# Designing a minibinder against HisH

The target is HisH from Nitrososphaerota, a subunit of imidazole glycerol phosphate synthase, an enzyme of histidine biosynthesis.

Target sequence: MVRLALYDYGAGNIFSLKNSFEKRGATVQVINSLSNDDNNYSGLLLPGVGSFDTAMHSLSADMIHSYVKDTMPVLGICLGMEMFFERSQEGSCKGLSIMNGEVVSLPDTMKVPHMGWNSLHIQHSGTLLDGMDDGSWMYFVHSYMAKPNDDSLVTATSDYGIRVPAVVEYRNYFGTQFHPEKSGASGGIILDNFMRECSH

The site includes target Trp117 and Trp137 on strands, with neighboring loops and a helix that carries target Ala185 and Ser186. The binder is a helical protein of 78 residues.

Starting sequence: SEYEKEVKKLLKELKDHYKDMDPQEIFKILEKLVKFLMKMGKSPEEVVKILYSHVKKNGMDEFDESTLEEMVKRYLAQ

Predicted starting complex, target first:
């Protein structure tokens, strides 16, 4: 049975994400510290609530690396995906620096935030997008976007005046800019694929 | 026309049932509506206006004008 740790930065409501995984058969435990020695989780969730600096004050790259090592899958949603990078224009803290690149503001020429349904252009399935149809609709709500140095990290994009990285994968780290827990059946495919990765 | 009949049927289905539908089912219906309205000779701008008016009246607040514009763009690219 998949047992997931959901990290609570203390920033907001995480129940939608928790409930989405529990409906799919996972046990989800909310945690607020990585310093405990309870290391029987199958995966780690970094939710998309709060500010970049609030989240980065709550945890560090060293804490994450020690906790998940090279084996425990990590899913970062929206803000959680953005934390994978080296820095963000949203704040002044350094990111987790798991993925090379930065997070930048969406361009002024578009309505900000990017809020609503948008479709995926799939570059390749990877882990999260296994069984996903190209053009599937996902729910976005974000003001910042990733700019990875290495485009091979990006498994799907969406068009919003520019090319927006929507899904990233690197080693045991997986990220979505959209909220799969709010994206209906297609979002459910992503949650199921992550749980399958956690079952290894 | 037969397209006009189908449009009325699909709009009624959304009005009556959208709250119980998965979002992907709603998108399939909206894509059919775009197709049929375009086949009836509506301009891209008219299609967006017609569908957005119905979306707003039915309280489907998560489906905004930019989403409908993207659906029309995808239809035209086929």
């Amino acid at each position: 049975m998949v047992r997931l740790a959901l990290y609570d930065y203390g920033a907001g409501n995480i129940f939608s994400l928790k409930n989405s995984f529990e409906k799919r058969g996972a046990t989800v435990q909310v945690i607020n510290s990585l310093s405990n020695d309870d290391n029987n989780y199958s995966g780690l969730l970094l939710p998309g609530v709060g500010s970049f600096d609030t989240a980065m004050h709550s945890l560090s790259a060293d804490m994450i690396h020690s906790y998940v090592k090279d084996t425990m899958p990590v899913l970062g949603i929206c803000l959680g995906m953005e934390m994978f990078f080296e820095r963000s224009q949203e704040g002044s803290c350094k990111g987790l620096s798991i993925m090379n690149g930065e997070v930048v503001s969406l361009p002024d020429t578009m309505k900000v935030p990017h809020m609503g349904w948008n479709s995926l252009h799939i570059q390749h399935s990877g882990t999260l997008l296994d069984g996903m149809d190209d053009g599937s609709w996902m729910y976005f709500v974000h003001s910042y976007m990733a700019k990875p140095n290495d485009d091979s990290l990006v498994t799907a994009t969406s068009d919003y005046g520019i090319r927006v990285p929507a899904v990233v994968e690197y080693r045991n780290y997986f990220g979505t800019q959209f909220h799969p827990e709010k994206s209906g059946a297609s979002g459910g495919i992503i949650l199921d694929n992550f749980m399958r990765e956690c079952s290894h | 026309s037969e397209y006009e009949k189908e449009v009325k049927k699909l709009l009624k289905e959304l009005k009556d049932h959208y709250k119980d539908m998965d979002p992907q089912e709603i998108f399939k219906i909206l894509e059919k509506l775009v197709k049929f309205l375009m086949k009836m000779g509506k301009s891209p701008e008219e299609v967006v206006k017609i569908l957005y008016s119905h979306v707003k009246k039915n309280g489907m607040d998560e489906f905004d004008e930019s989403t409908l514009e993207e659906m029309v763009k995808r239809y035209l690219a086929q």

All structures and outcomes here are computed predictions, and none comes from an experiment. Residues belong to the binder unless marked as the target's, and mutations are carried forward only where stated.

1. What do Phe63Leu, Asp64Lys and Thr67Tyr do to the starting design? The predicted effect is strongly negative. Originally, loop residue Phe63 rests against target Trp117, Asp64 grazes target Met115, and Thr67 in helix 4 hydrogen-bonds to the backbone of target Trp117. The mutant has no reliable bound position, and no single mutation can be blamed.

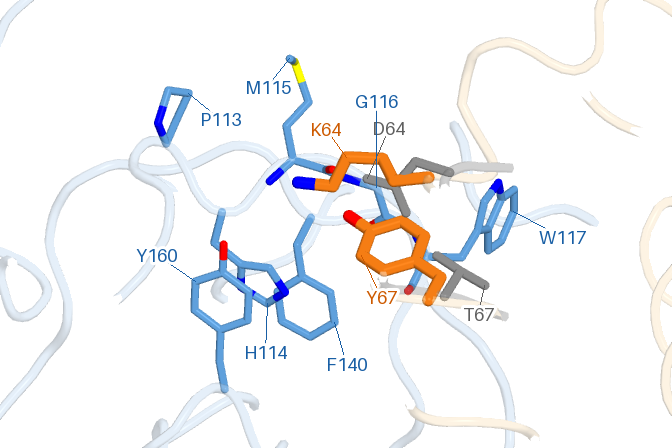
Thr67Tyr and Asp64Lys overlaid on the earlier pose near target Met115 and Trp117, with old side chains gray, new ones orange and target residues blue. Each close-up shows one of several predicted models, with close polar atoms joined by dashes; the discussion ignores those that don't recur across predictions.

2. How do Phe27Ile, Glu31Arg and Thr67Ser fare together? The calculation strongly disfavors them. In the starting helix 2, Phe27 touches both target tryptophans and Glu31 lightly brushes target Trp137. The mutant removes a ring, reverses a charge and trims Thr67 all at once, and cannot be placed with confidence.

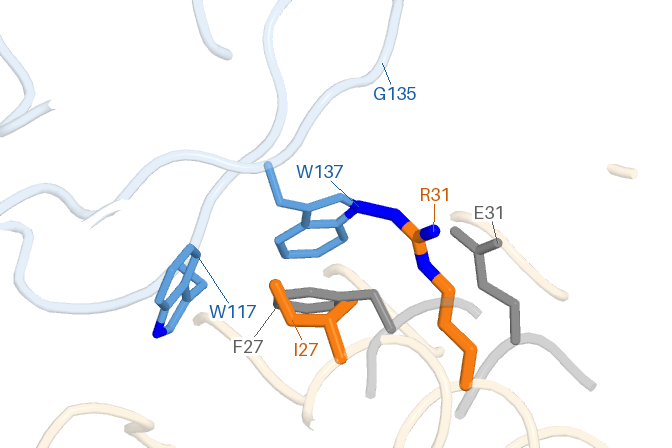
Phe27Ile and Glu31Arg beside target Trp117, Gly135 and Trp137.

3. What about Thr67Ser alone? It is expected to reduce affinity. Serine keeps a hydroxyl that could bond to the backbone of target Trp117, yet the pose becomes uncertain. Threonine's methyl group may orient that hydroxyl or add packing.

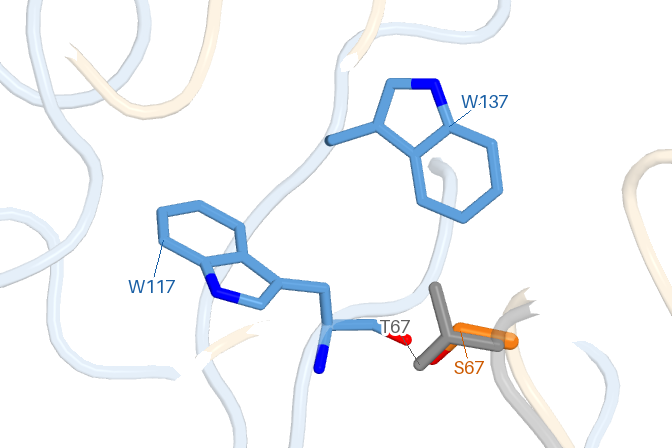
Thr67Ser overlaid on the earlier pose, with target Trp117 and Trp137.

4. What follows from Gln24Leu, Phe27Trp and Thr67Ile? The predicted effect is about neutral, although the binder sits differently. In helix 2, Gln24 had bonded to the backbone of target Trp137 and Ser183, whereas Leu24 lies against target Asn118 and Tyr160. Trp27 bonds to the backbone of target Met115, and Ile67 meets target Trp117 and Tyr139. This more hydrophobic face is not kept.

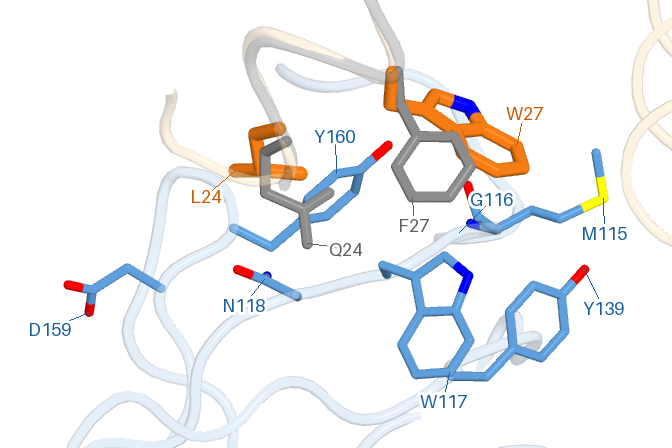
Gln24Leu and Phe27Trp near target Met115, Asn118 and Tyr160, with the old binder overlaid on the new pose.

5. How does Asp64Asn compare with the start? It is expected to enhance affinity. Aspartate only grazed target Met115, but asparagine hydrogen-bonds to its backbone, plausibly because an amide can donate a hydrogen where a carboxylate cannot. Glu62 gains a backbone-to-backbone bond with target Trp117 and Glu70 bonds to target Ser119, while Gln24 loses its bond to target Trp137. This becomes the best design so far.

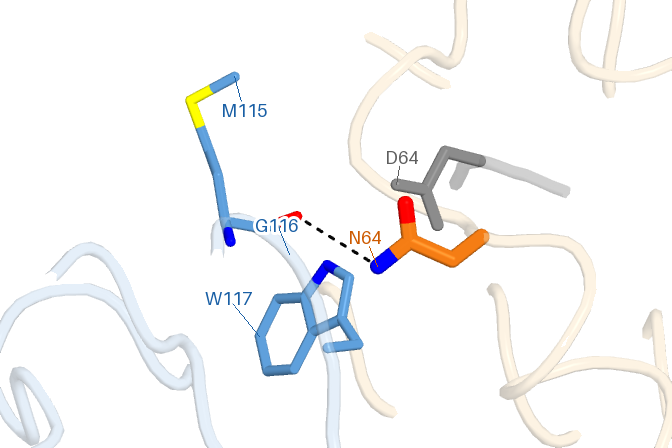
Asp64Asn beside target Met115, Gly116 and Trp117.

6. What does Gln24Phe do to this new design? It is heavily disfavored by the calculation. Gln24 bonded to the backbone of target Ser183 and touched target Ala185; with phenylalanine, no dependable pose emerges. The ring cannot replace the amide's hydrogen bond and may be too bulky here.

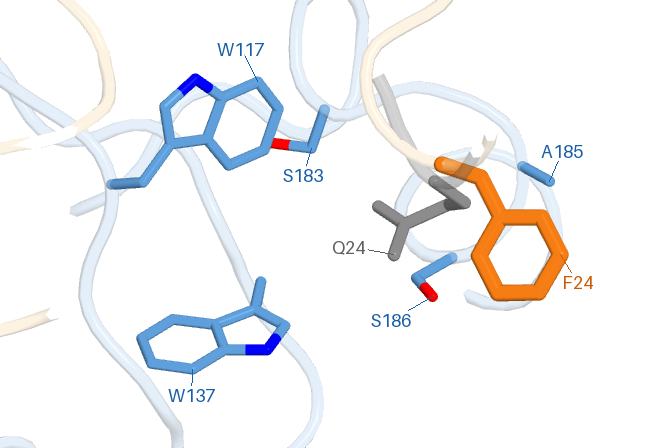
Gln24Phe overlaid on the earlier pose, near target Trp137, Ser183 and Ala185.

7. What is the effect of Ser66Asn in helix 4? The prediction is negative. Serine had no lasting target contact, while asparagine leans on target Tyr160, and Gln24 regains its bond to target Trp137. These added contacts do not explain the decline.

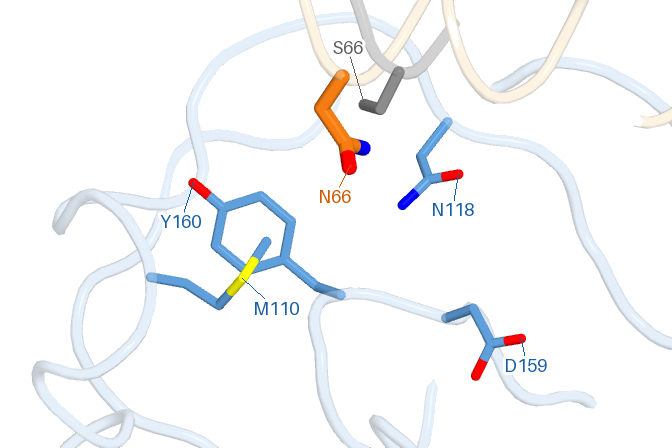
Ser66Asn with target Met110, Asn118, Asp159 and Tyr160.

8. How does the binder respond to Met71Pro? Affinity is expected to fall sharply. Met71 lay against target Trp137, and the mutant has no trustworthy placement. Proline lacks both methionine's reach and a backbone NH, so it probably gives up that packing and distorts helix 4.

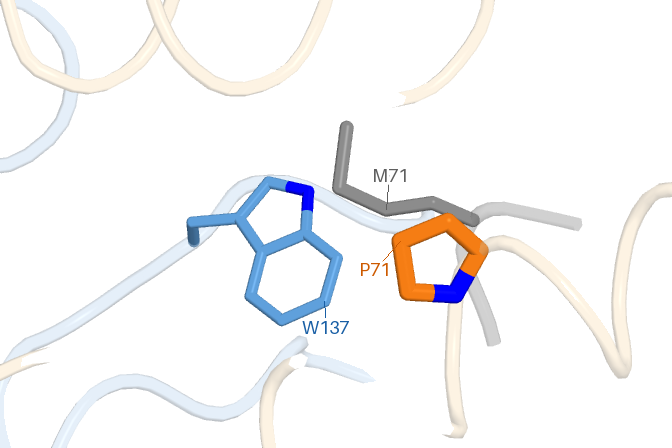
Met71Pro beside target Trp137.

9. What happens with Phe27Leu and Arg74Tyr? The calculation strongly disfavors the pair. Phe27 spanned both target tryptophans, while Arg74 in helix 4 lay against target Trp137 and bonded to the backbone of target Gly135. No clear pose remains. Tyrosine may be a poor substitute for a long, flexible hydrogen-bond donor, but its effect is not isolated.

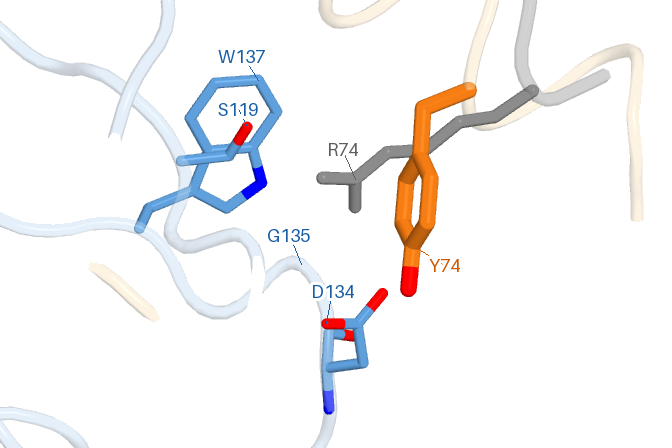
Arg74Tyr overlaid on the earlier pose, near target Ser119, Gly135 and Trp137.

10. And Phe63Tyr with Arg74Glu? The predicted effect is strongly negative. One mutation adds a hydroxyl to the ring beside target Trp117; the other replaces the donor to target Gly135 with a shorter, acidic side chain. Either or both could account for the lack of a reliable pose.

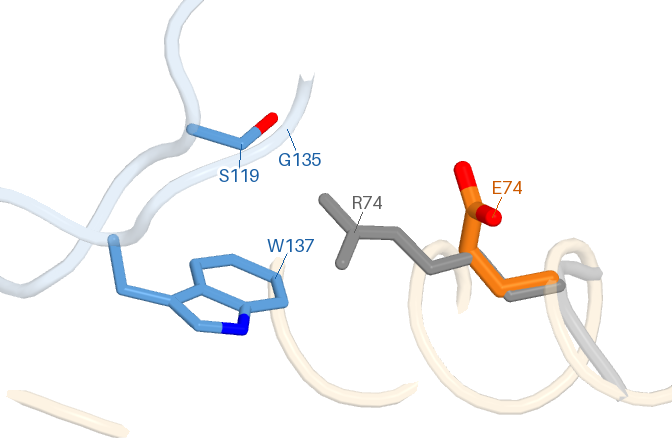
Arg74Glu overlaid on the earlier pose, near target Ser119, Gly135 and Trp137.

11. Where do Leu14Ile, Phe36Tyr and Ser66Asn lead? Together they are expected to reduce affinity. Positions 14 in helix 1 and 36 in helix 2 make no persistent target contact before or after. Asn66 again meets target Tyr160, and Gln24 and Glu31 gain bonds to target Trp137, so the contacts leave this result unexplained.

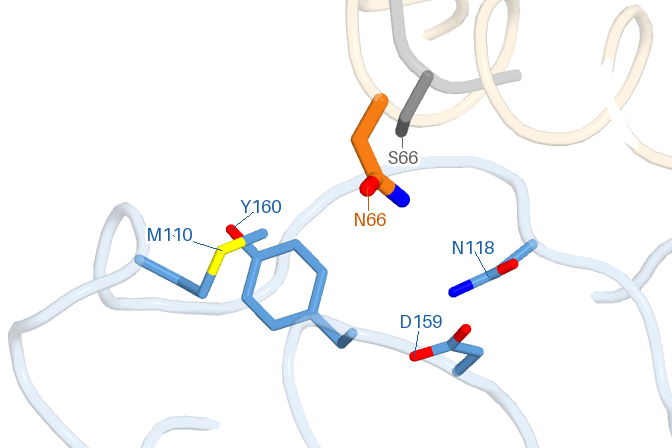
Ser66Asn near target Asn118, Asp159 and Tyr160.

12. What does Phe63Lys do? It is strongly disfavored by the calculation. The loop loses the ring that rested on target Trp117, and the binder's position becomes uncertain. A flexible, charged lysine probably covers that flat, largely nonpolar surface poorly.

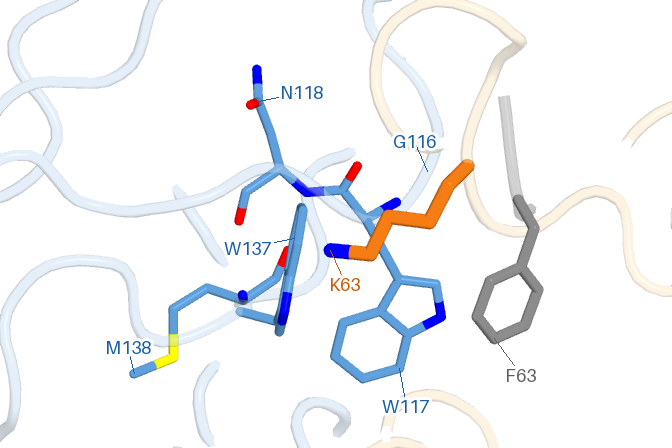
Phe63Lys overlaid on the earlier pose, near target Trp117 and Trp137.

13. How do Phe27Ile, Val55Ala and Glu70Asn fare? Their predicted effect is positive. Ile27 still touches both target tryptophans, so that contact needs no ring. Position 55 in helix 3 stays out of the interface. Asn70 trades glutamate's bond to target Ser119 for one to the backbone of target Trp117, and touches target Asn118 and Trp137. Gln24 recovers its bond to target Trp137, while Glu62 loses contact with target Trp117 and Tyr139. No mutation can be credited alone, and all three join Asp64Asn in the best design so far.

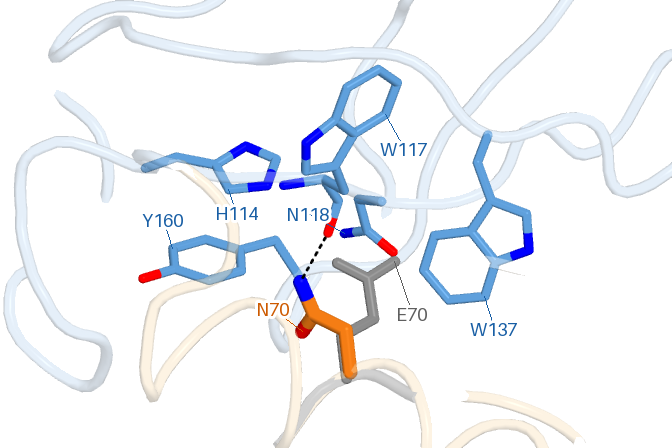
Glu70Asn near target Trp117, Asn118 and Trp137, with the old binder overlaid on the new pose.

14. What about Glu31Arg by itself? A large loss of affinity is predicted. Glu31 now touches and hydrogen-bonds to target Trp137, and the mutant cannot be placed reliably. Glutamate may accept a bond from the indole NH, a role that arginine's side chain cannot fill.

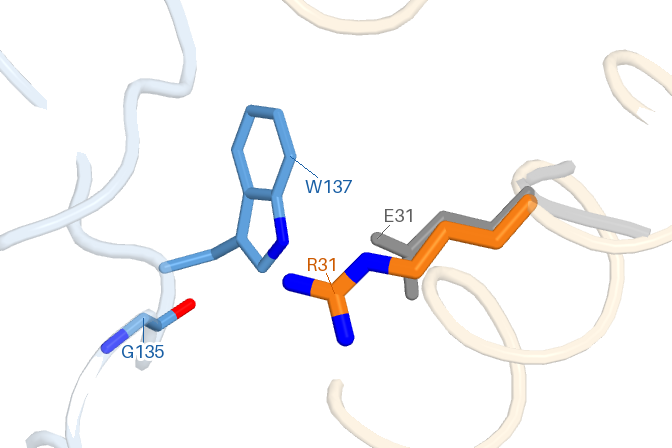
Glu31Arg overlaid on the earlier pose, with target Gly135 and Trp137.

15. What comes of His54Phe in helix 3? The calculation favors it, and it is carried forward. Neither side chain makes a steady target contact, so the interface offers no explanation. Phenylalanine might improve packing within the binder itself.

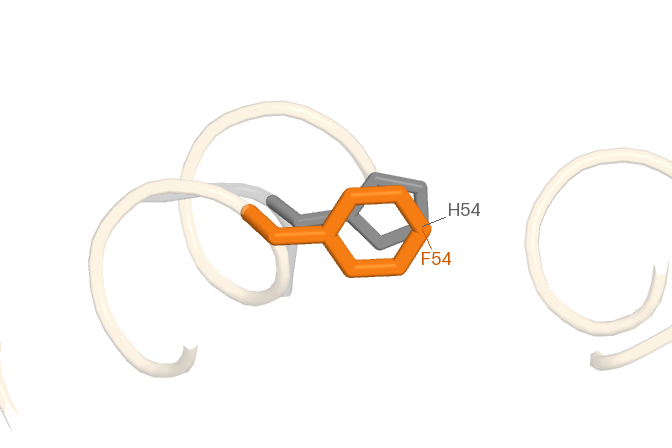
His54Phe, with no target residue close enough to be drawn.

16. How does Gln24Ile compare with the best design so far? Its predicted effect is strongly negative. Gln24 bonded to the backbone of target Trp137 and Ser183 and touched target Ala185 and Ser186. Like phenylalanine, isoleucine yields no dependable pose, suggesting that this arrangement needs the amide. Leucine was tolerated only with other mutations and in a different pose.

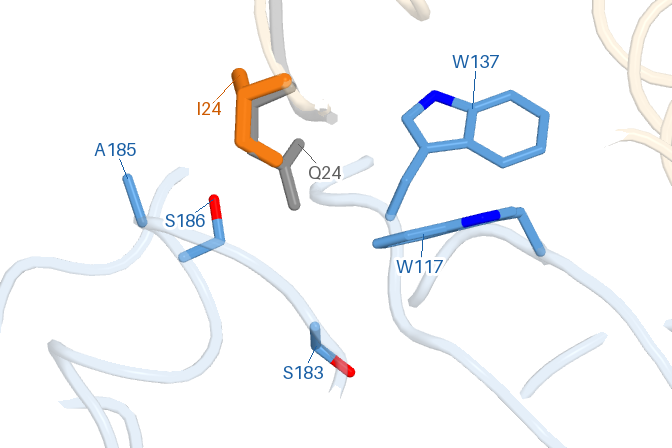
Gln24Ile overlaid on the earlier pose, near target Trp137, Ser183 and Ser186.

17. What do Ser66Asn and Asn70Gln do together? They are expected to enhance affinity, and both are kept. Ser66 only skimmed target Lys111, Met115 and Tyr160, whereas Asn66 hydrogen-bonds to target Tyr160 and the backbone of target Met115. Gln70 gives up the backbone bond to target Trp117 but stays against target Asn118 and Trp137. Since Ser66Asn was disfavored earlier, its value may depend on its surroundings, although neither mutation is isolated here.

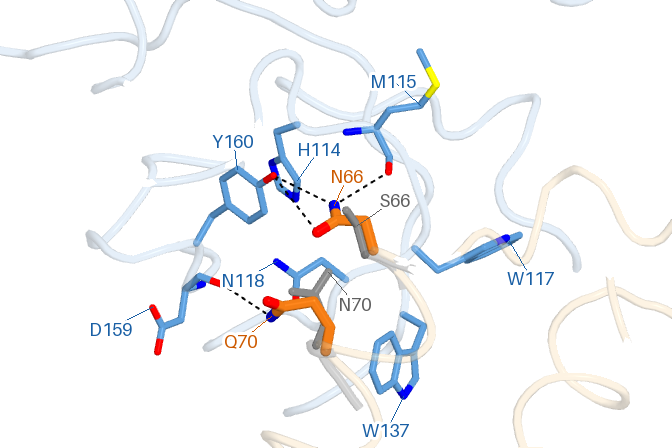
Asn70Gln and Ser66Asn with target Met115, Asn118, Trp137 and Tyr160.

The best design overall carries Phe27Ile, His54Phe, Val55Ala, Asp64Asn, Ser66Asn and Glu70Gln. The calculation strongly favors it over the start and models its interface with confidence.

Final sequence: SEYEKEVKKLLKELKDHYKDMDPQEIIKILEKLVKFLMKMGKSPEEVVKILYSFAKKNGMDEFNENTLEQMVKRYLAQ

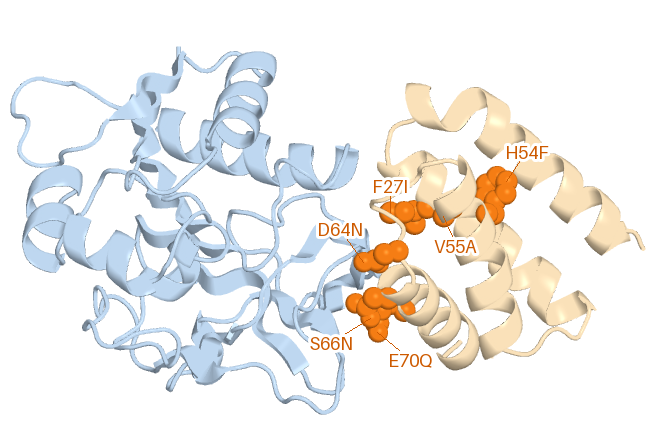
The final complex, with the target pale blue, the binder pale orange and side chains that differ from the start as orange spheres.

The predictions favor a binder that covers both target tryptophans with nonpolar side chains: Pro23 and Phe63 on target Trp117, Met71 on target Trp137, and isoleucine or phenylalanine at position 27 touching both.

Around that patch, they favor polar side chains that reach the target's backbone: the amides of Gln24 and Asn64, the hydroxyl of Thr67 and the long donor Arg74. Acidic Glu31 bonds to target Trp137, and Lys73 forms a salt bridge with target Asp159, though that position is never varied. Asn66 is favored only in the later design, alongside Gln70, and Phe54 is favored away from the interface.

In this pose, the predictions argue against hydrophobic residues at 24, positive charge at 31 or 63, serine at 67 and proline at 71. Both mutants that replace Arg74 are also strongly disfavored, although each carries a second mutation.